Designing a minibinder against an Acinetobacter baumannii integrase

A phenylalanine on a loop, followed directly by a charged arginine, was the most distinctive residue of this site on a tyrosine-type recombinase/integrase from Acinetobacter baumannii. The binder was a helical protein of 68 residues. All structures and effects on binding described here were computed rather than measured.

Target sequence: SSWSTCHKILHILMFITSFEEQNITYRSCSNLRIHLFTEQRIEEKYIQLSQYSYAKANLSMRVLRAVYRFSIMYYQNKNCEVIIPRINPVNLLKKKQLWEEIPPRRNYIDVDNLTKWVQAIIEYKGRGQENETNKDFLLTLILTGLFRNECESLHWKNIDLEEGTLSFINPYNNVYYKIYMGNFLWHLMKKRRIQNKGEWVFPSVKSESGHIINISKFRKKINEQCNLSFTFQDLRRTFYFVLNHLTNKPLASKRTDQYEEKLDVKNIAHAQDMRNRMNKVEQIILGPYRDELIKSININL

Starting binder, the first lead: MSEEELLEDALSLIFENGNDPEKVAEELKERYSEEDIATIKEILDVMLPALSGDPEAYELIEEIIDKL

Predicted structure:
């Protein structure tokens, strides 16, 4: 595709809000007409959409809110003259109580089905480095709660093998946050670093980006092998369910309480506590296979 | 069909039926060629990082991509 990320963001914003009135056309990211996203126009559009469907109105406005927030950070990092107001106009809908939220469905994978799924990954008969990368990817995904695209683009600069952590910049506030690795994932990352000297944790010679992009086919093959139908959402929900309910300390289902860490202070007790929780998550998710997998990695190191 | 027109058509169908990702994916595959479907997936995939602030919206769009 010849479309830049900026152009796609602009088009999504304009489509959702129908700001194309006035014969305004967009030809590049520098032509973003963000001033047209006023609170008044957003309120009028929400009311219009809700006359036909609250579900349509809510989904479109949720997407608009998120894309608008991303746009603020995106253009702040570019040397361009587009100034995006920092107040998100969609937030008015909540302040005026015009917005009715529909709670999302909350499904997770039970332990017996998780064991079958993990076993299917271990036993899957494939060849070469691609097969190993696919297996490692799915295990990393369920053990971190990362979004698929975040895991696909995981870069070695995000990994601290000495500390056993992954770190990211929170795009919402530009604050670094950490994910502590349990012992299995830590050993897995050490193995992958020895085997892979490039920039990506999960490389692919077949992709333009250089990293894995076609993991859905492998996930579907694993599902077929174990006669189950786990989606990427099921894996993420399962991670948070396990973390929050089975580690003896309820945590928020959102990222902020677990992964946010202030830059200038490391508390040894906090780091040990977080790692202990992630080890419990590994024990529950990997079940009887965890110690065998760790042993197998150590033999090959 | 231009990438802009493809995106607009796909988004319209998604927002009309977004709580049913399988139905959206089936309708998109009925309407568009494999080449156009590949373009739609690429465009939606670029959108996913922006949706990380709303995990429920993220998961709906990701499931549509996965079913295409």
């Amino acid at each position: 595709s010849s479309w830049s990320t900026c152009h796609k963001i602009l088009h999504i914003l304009m489509f959702i809000t129908s700001f194309e009135e006035q014969n305004i056309t967009y030809r590049s990211c520098s032509n973003l007409r963000i001033h047209l996203f006023t609170e008044q126009r957003i309120e009028e559009k929400y009311i219009q959409l809700s006359q036909y469907s609250y579900a349509k109105a809510n989904l479109s406005m949720r997407v608009l809110r998120a894309v608008y927030r991303f746009s603020i950070m995106y253009y702040q990092n570019k040397n361009c003259e587009v100034i995006i107001p920092r107040i998100n106009p969609v937030n008015l809908l909540k302040k005026k109580q015009l917005w009715e939220e529909i709670p999302p469905r909350r499904n997770y994978i039970d332990v017996d089905n998780l064991t079958k799924w993990v076993q299917a990954i271990i036993e899957y008969k494939g060849r070469g480095q691609e097969n190993e990368t696919n297996k490692d990817f799915l295990l990393t995904l369920i053990l971190t709660g990362l979004f698929r695209n975040e895991c696909e683009s995981l870069h070695w600069k995000n990994i601290d093998l000495e500390e056993g952590t992954l770190s990211f910049i929170n795009p919402y506030n530009n604050v670094y946050y950490k994910i502590y690795m349990g012992n299995f994932l830590w050993h897995l990352m050490k193995k992958r670093r020895i085997q892979n000297k490039g920039e990506w944790v999960f490389p692919s010679v077949k992709s333009e980006s250089g990293h894995i992009i076609n993991i859905s086919k492998f996930r579907k093959k694993i599902n077929e092998q174990c006669n189950l139908s786990f989606t990427f959402q099921d894996l993420r929900r399962t991670f948070y369910f396990v973390l929050n309910h089975l580690t003896n300390k309820p945590l928020a289902s959102k990222r902020t309480d677990q992964y946010e860490e202030k830059l200038d202070v490391k508390n040894i007790a906090h780091a040990q506590d977080m790692r202990n929780r992630m080890n419990k998550v590994e024990q529950i998710i990997l079940g009887p296979y965890r110690d065998e997998l760790i042993k197998s990695i150590n033999i090959n190191l | 069909m231009s990438e802009e027109e493809l995106l607009e058509d796909a988004l319209s169908l998604i927002f009309e039926n977004g709580n049913d990702p399988e139905k959206v994916a089936e309708e998109l595959k009925e309407r568009y060629s494999e080449e156009d479907i590949a373009t739609i997936k690429e465009i939606l995939d670029v959108m996913l990082p922006a949706l990380s602030g709303d995990p429920e919206a993220y998961e709906l769009i990701e499931e549509i991509i996965d079913k295409l």

Pro55 to Asn, in the binder's fourth helix, was predicted to be binding-neutral. Proline had rested against target Phe147, whereas asparagine hydrogen-bonded to target Arg236 and touched Lys254. Binder Glu59 lost its salt bridge to that arginine, so the changes may have cancelled. Proline stayed.

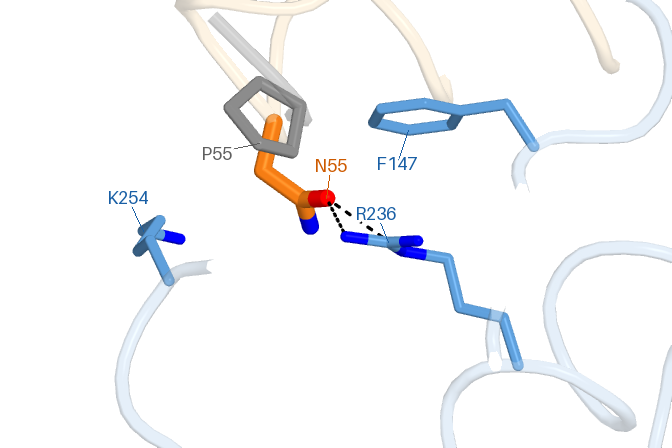
Pro55 to Asn, with the old side chain gray, the new one orange, and target Phe147, Arg236 and Lys254 blue. Here and below, any dashes link polar atoms that lie close in one sampled model; the description keeps to bonds found in a majority of the models.

Given Leu51 to Tyr, in the third helix, the variant was expected to bind less well than the current lead. Leucine had lain against target Val63, and tyrosine could not be placed reliably. Its larger, more polar ring perhaps fitted this nonpolar spot poorly.

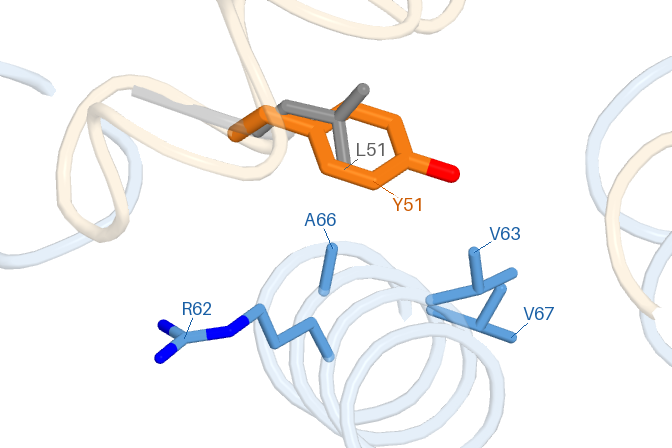
Leu51 to Tyr, with target Val63, Ala66 and Val67.

Carrying Ser52 to Tyr, one position along, the binder improved in predicted binding. Serine had touched only target Phe147, while tyrosine also lay against Asn149 and hydrogen-bonded to it. Binder Leu48 and Tyr58 gained contacts nearby. A ring with a hydroxyl plausibly suited this mixed aromatic and polar surface, and the variant became the current lead.

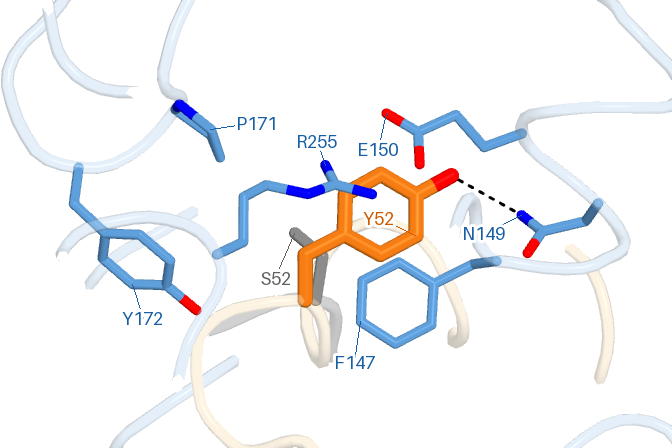
Ser52 to Tyr, with target Phe147, Asn149 and Tyr172.

Tyr52 to Arg with Glu59 to Pro was a large predicted loss for binding. The pair removed the new tyrosine and a fourth-helix glutamate that had formed salt bridges with target Arg105 and Arg237. Neither replacement had a dependable modelled position. Charge repulsion or a helix disrupted by proline could have been responsible, and both mutations were dropped.

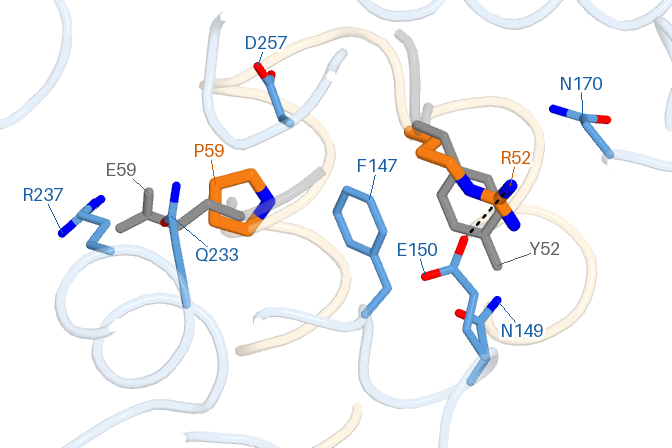
Tyr52 to Arg and Glu59 to Pro, with target Phe147, Asn149 and Arg237.

Given Glu4 to Val, in the first helix, the variant was expected to bind about as well as the current lead. Both side chains touched target Trp3 and His11, suggesting that charge mattered little here. Glutamate was retained.

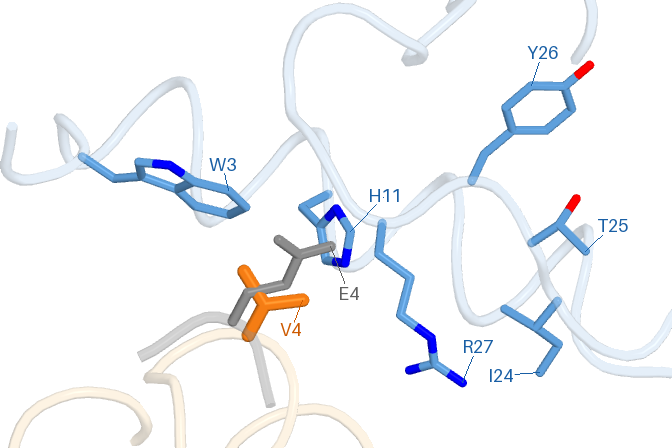
Glu4 to Val, with target Trp3 and His11.

Carrying Tyr58 to Ser, in the fourth helix, the binder was severely impaired in predicted binding. Tyrosine had covered target Phe147, Asn149 and Gln233, hydrogen-bonding to Asn149 and the backbone of Arg148. Serine only grazed target Gln233, and binder Leu48 and Glu62 also lost contacts. The short side chain apparently could not carry its hydroxyl far enough or replace the ring.

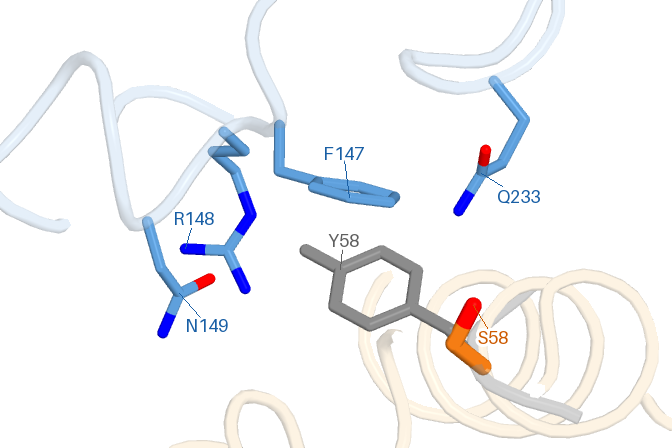
Tyr58 to Ser, with target Phe147, Arg148, Asn149 and Gln233.

Ser12 to Glu with Pro55 to Glu was a predicted gain for binding. Both old residues had made little contact in the current lead. In the first helix, Glu12 formed a salt bridge with target Lys56. Glu55 paired with target Arg236, lay against Phe147 and hydrogen-bonded to the backbone of Arg255. Either acid could have helped by meeting a positive charge, and both were carried forward.

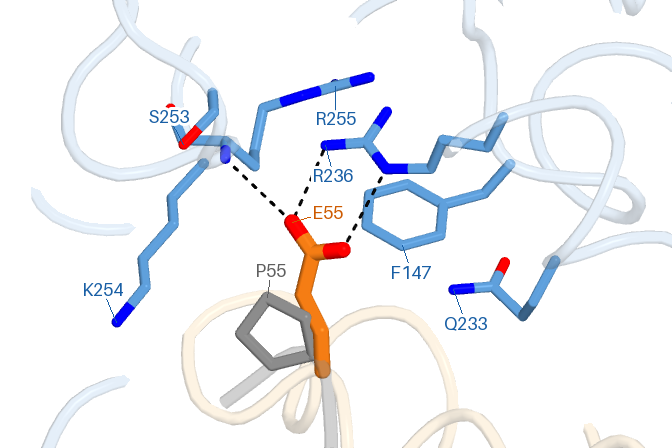
Pro55 to Glu, with target Phe147, Arg236 and Arg255.

Given Glu12 to Gln and Ala50 to Pro, the variant was expected to roughly equal the current lead in binding. Glutamine gave up the bridge to target Lys56. In the third helix, proline kept alanine's contact with target Phe70 but lost Val67 and a backbone hydrogen bond to Tyr172. The bridge may have been dispensable, although new contacts elsewhere could have compensated. Neither mutation was kept.

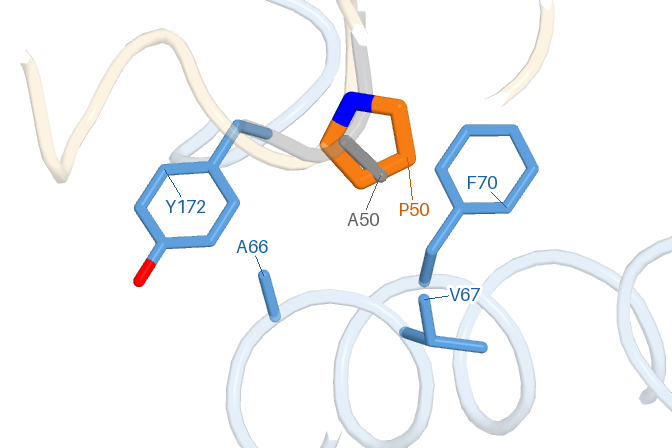
Ala50 to Pro, with target Val67, Phe70 and Tyr172.

Carrying Gly53 to Asn and Tyr58 to Phe, the binder was predicted to bind far more weakly. The loop glycine's backbone hydrogen bond to target Tyr172 gave way to simple contact. Phenylalanine still met target Phe147 and Gln233 but lost Asn149, hydrogen bond included. The missing hydroxyl may have been costly, or the loop may have needed glycine's flexibility; the trial did not separate these possibilities.

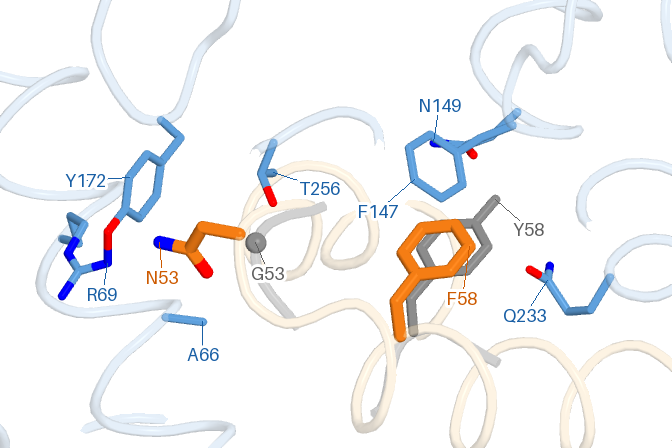
Gly53 to Asn and Tyr58 to Phe, with target Phe147, Asn149, Tyr172 and Gln233.

Gly18 to Pro, in the loop after the first helix, was a computed gain for binding. Glycine had scarcely reached target Leu59, whereas proline settled against both Ala55 and Leu59. Its ring probably supplied useful nonpolar surface and may have stiffened the loop. This variant became the current lead.

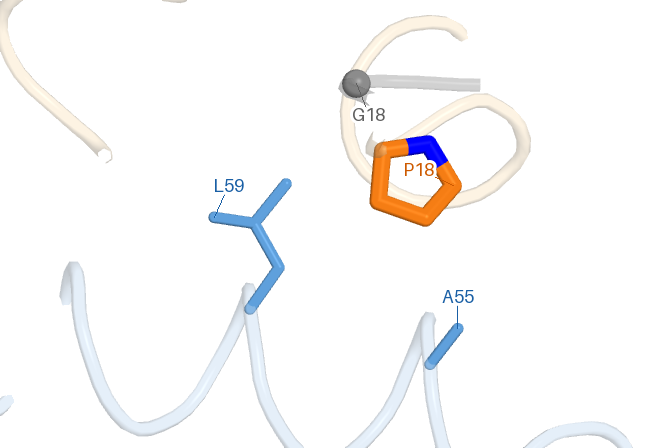
Gly18 to Pro, with target Ala55 and Leu59.

Given Glu8 to Tyr and Val46 to Phe, the variant was expected to fall short of the current lead in binding. In the first helix, tyrosine reached target Tyr26 and kept a hydrogen bond to His11, but no longer lay against that histidine. In the third helix, phenylalanine added target Ile9 and Ile12 to valine's contacts with Thr5 and Lys8, while binder Ile43 lost target Lys8. Touching more residues did not ensure a better prediction.

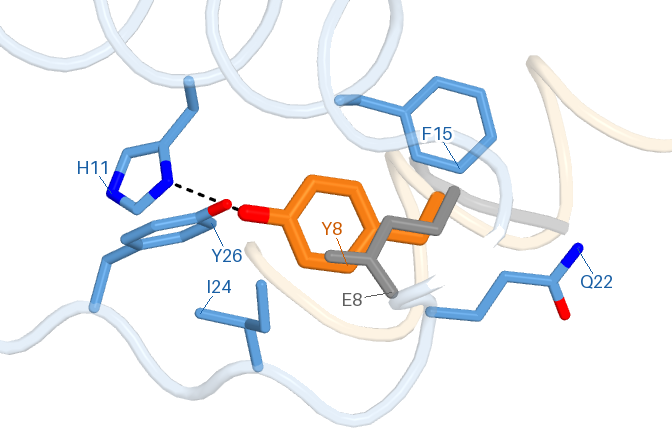
Glu8 to Tyr, with target His11, Phe15, Gln22 and Tyr26.

Carrying Glu8 to Tyr and Pro49 to Ile, the binder was impaired in modelled binding. Isoleucine, in the third helix, touched target Phe70 just as proline had. Tyrosine met target Phe15 and Tyr26 but lost His11 altogether, making it the likelier cause, though this pair alone could not establish that.

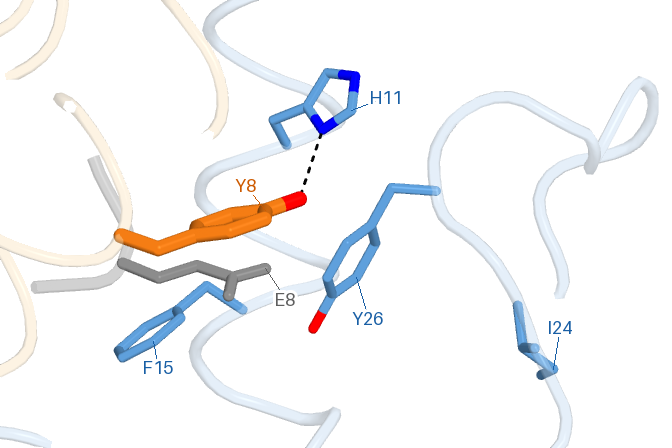
Glu8 to Tyr, with target His11, Phe15, Ile24 and Tyr26.

Glu8 to Tyr alone was a predicted loss for binding. The side chain again exchanged target His11 for Tyr26. All the Tyr8 variants lost this position's close packing with the histidine, whether or not the hydrogen bond survived, which suggested that glutamate's fit there mattered. Glu8 stayed.

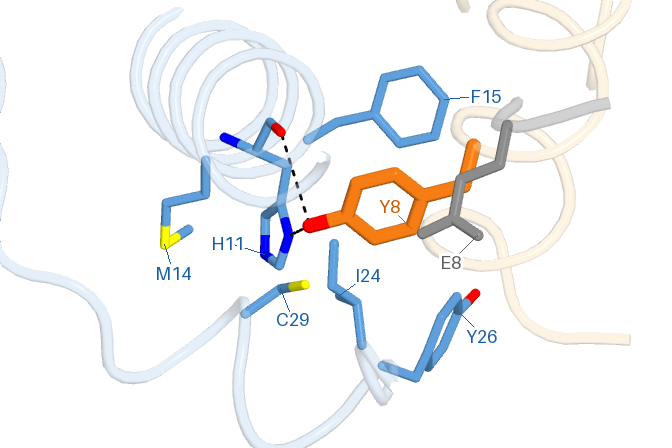
Glu8 to Tyr, with target His11, Met14, Phe15 and Tyr26.

Given Phe15 to Leu and Glu59 to Asp, the variant was expected to bind less well than the current lead. The binder's first-helix phenylalanine had spanned target Ile16, Lys56, Leu59, Ser60 and Val63, of which leucine reached only Leu59 and Ser60. Aspartate kept the salt bridge to target Arg237 but traded Arg105 for Arg236. Reduced nonpolar coverage was a plausible cause, although either shortening could have contributed.

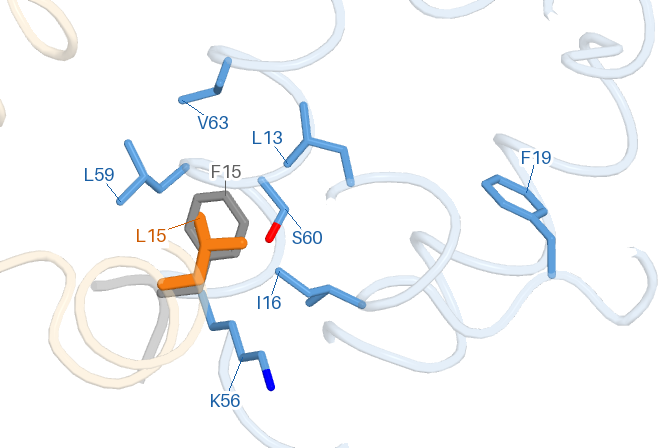
Binder Phe15 to Leu, with target Ile16, Leu59, Ser60 and Val63.

Carrying Glu56 to Ala and Ala57 to Val, both in the fourth helix, the binder was weaker in predicted binding. Ala56 touched target Ile102 but gave up glutamate's salt bridge and hydrogen bond with Arg105. Val57 pressed against target Leu59 and Arg62, while binder Leu51 and Asp54 lost packing contacts. The lost charge pair, crowding by valine, or both may have been responsible.

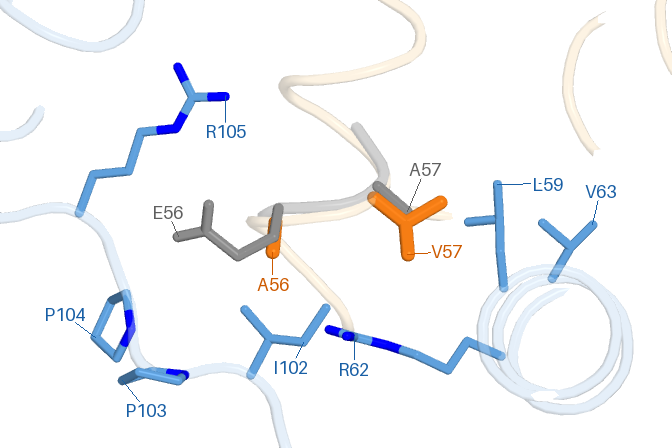
Glu56 to Ala and Ala57 to Val, with target Leu59, Arg62, Ile102 and Arg105.

Leu7 to Phe, in the first helix, was a computed loss for binding. Both residues touched target Trp3, His11 and Ile12, so their own contacts did not explain the result. Binder Leu11 lost contact with target Ile12, perhaps because the larger ring displaced it.

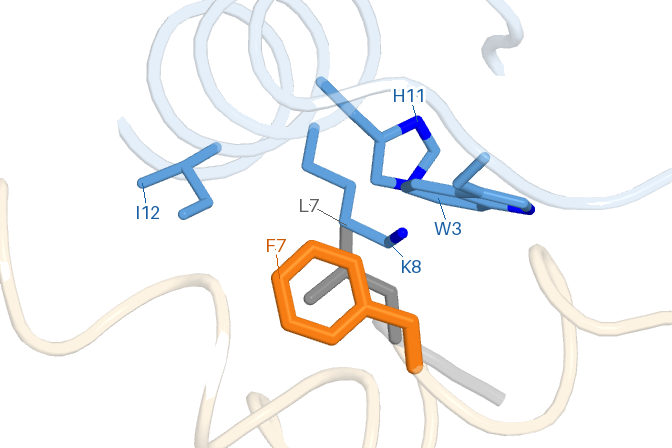
Leu7 to Phe, with target Trp3, His11 and Ile12.

The best design combined Ser12 to Glu, Gly18 to Pro, Ser52 to Tyr and Pro55 to Glu. It was predicted to bind far better than the starting binder, with a confidently modelled interface.

Final sequence: MSEEELLEDALELIFENPNDPEKVAEELKERYSEEDIATIKEILDVMLPALYGDEEAYELIEEIIDKL

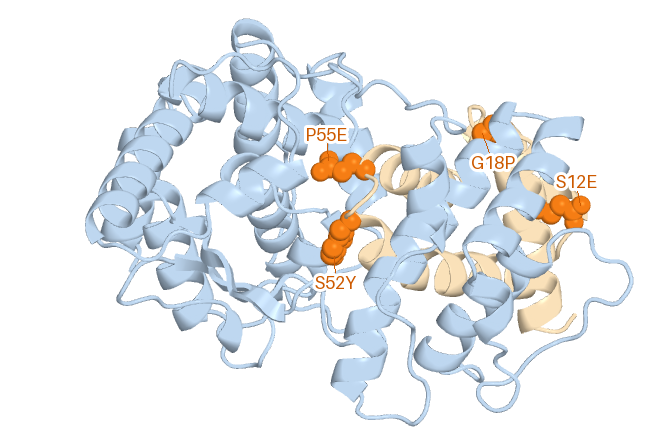
The final complex, with the target pale blue, the binder pale orange and the side chains that differ from the start as orange spheres.

Overall, the predictions favored tyrosines at binder positions 52 and 58, each offering a ring to target Phe147 and a hydrogen bond to Asn149. They favored glutamates at binder positions 55, 56 and 59, facing target Arg105, Arg236 and Arg237, although that evidence came from paired mutations. Along the target's helices, the preferred binder had Leu7 and Glu8 against target His11, Pro18 against target Ala55 and Leu59, and Phe15 and Leu51 against target Val63.

The predictions argued against the aromatic replacements tried at binder positions 7, 8 and 51, and against a short side chain at 58. Less certainly, they discouraged arginine at 52, proline at 59, a smaller residue at 15 and replacing Gly53. The favored binder met the target's arginines with acids and covered its nonpolar patches without adding bulk where a side chain already fitted.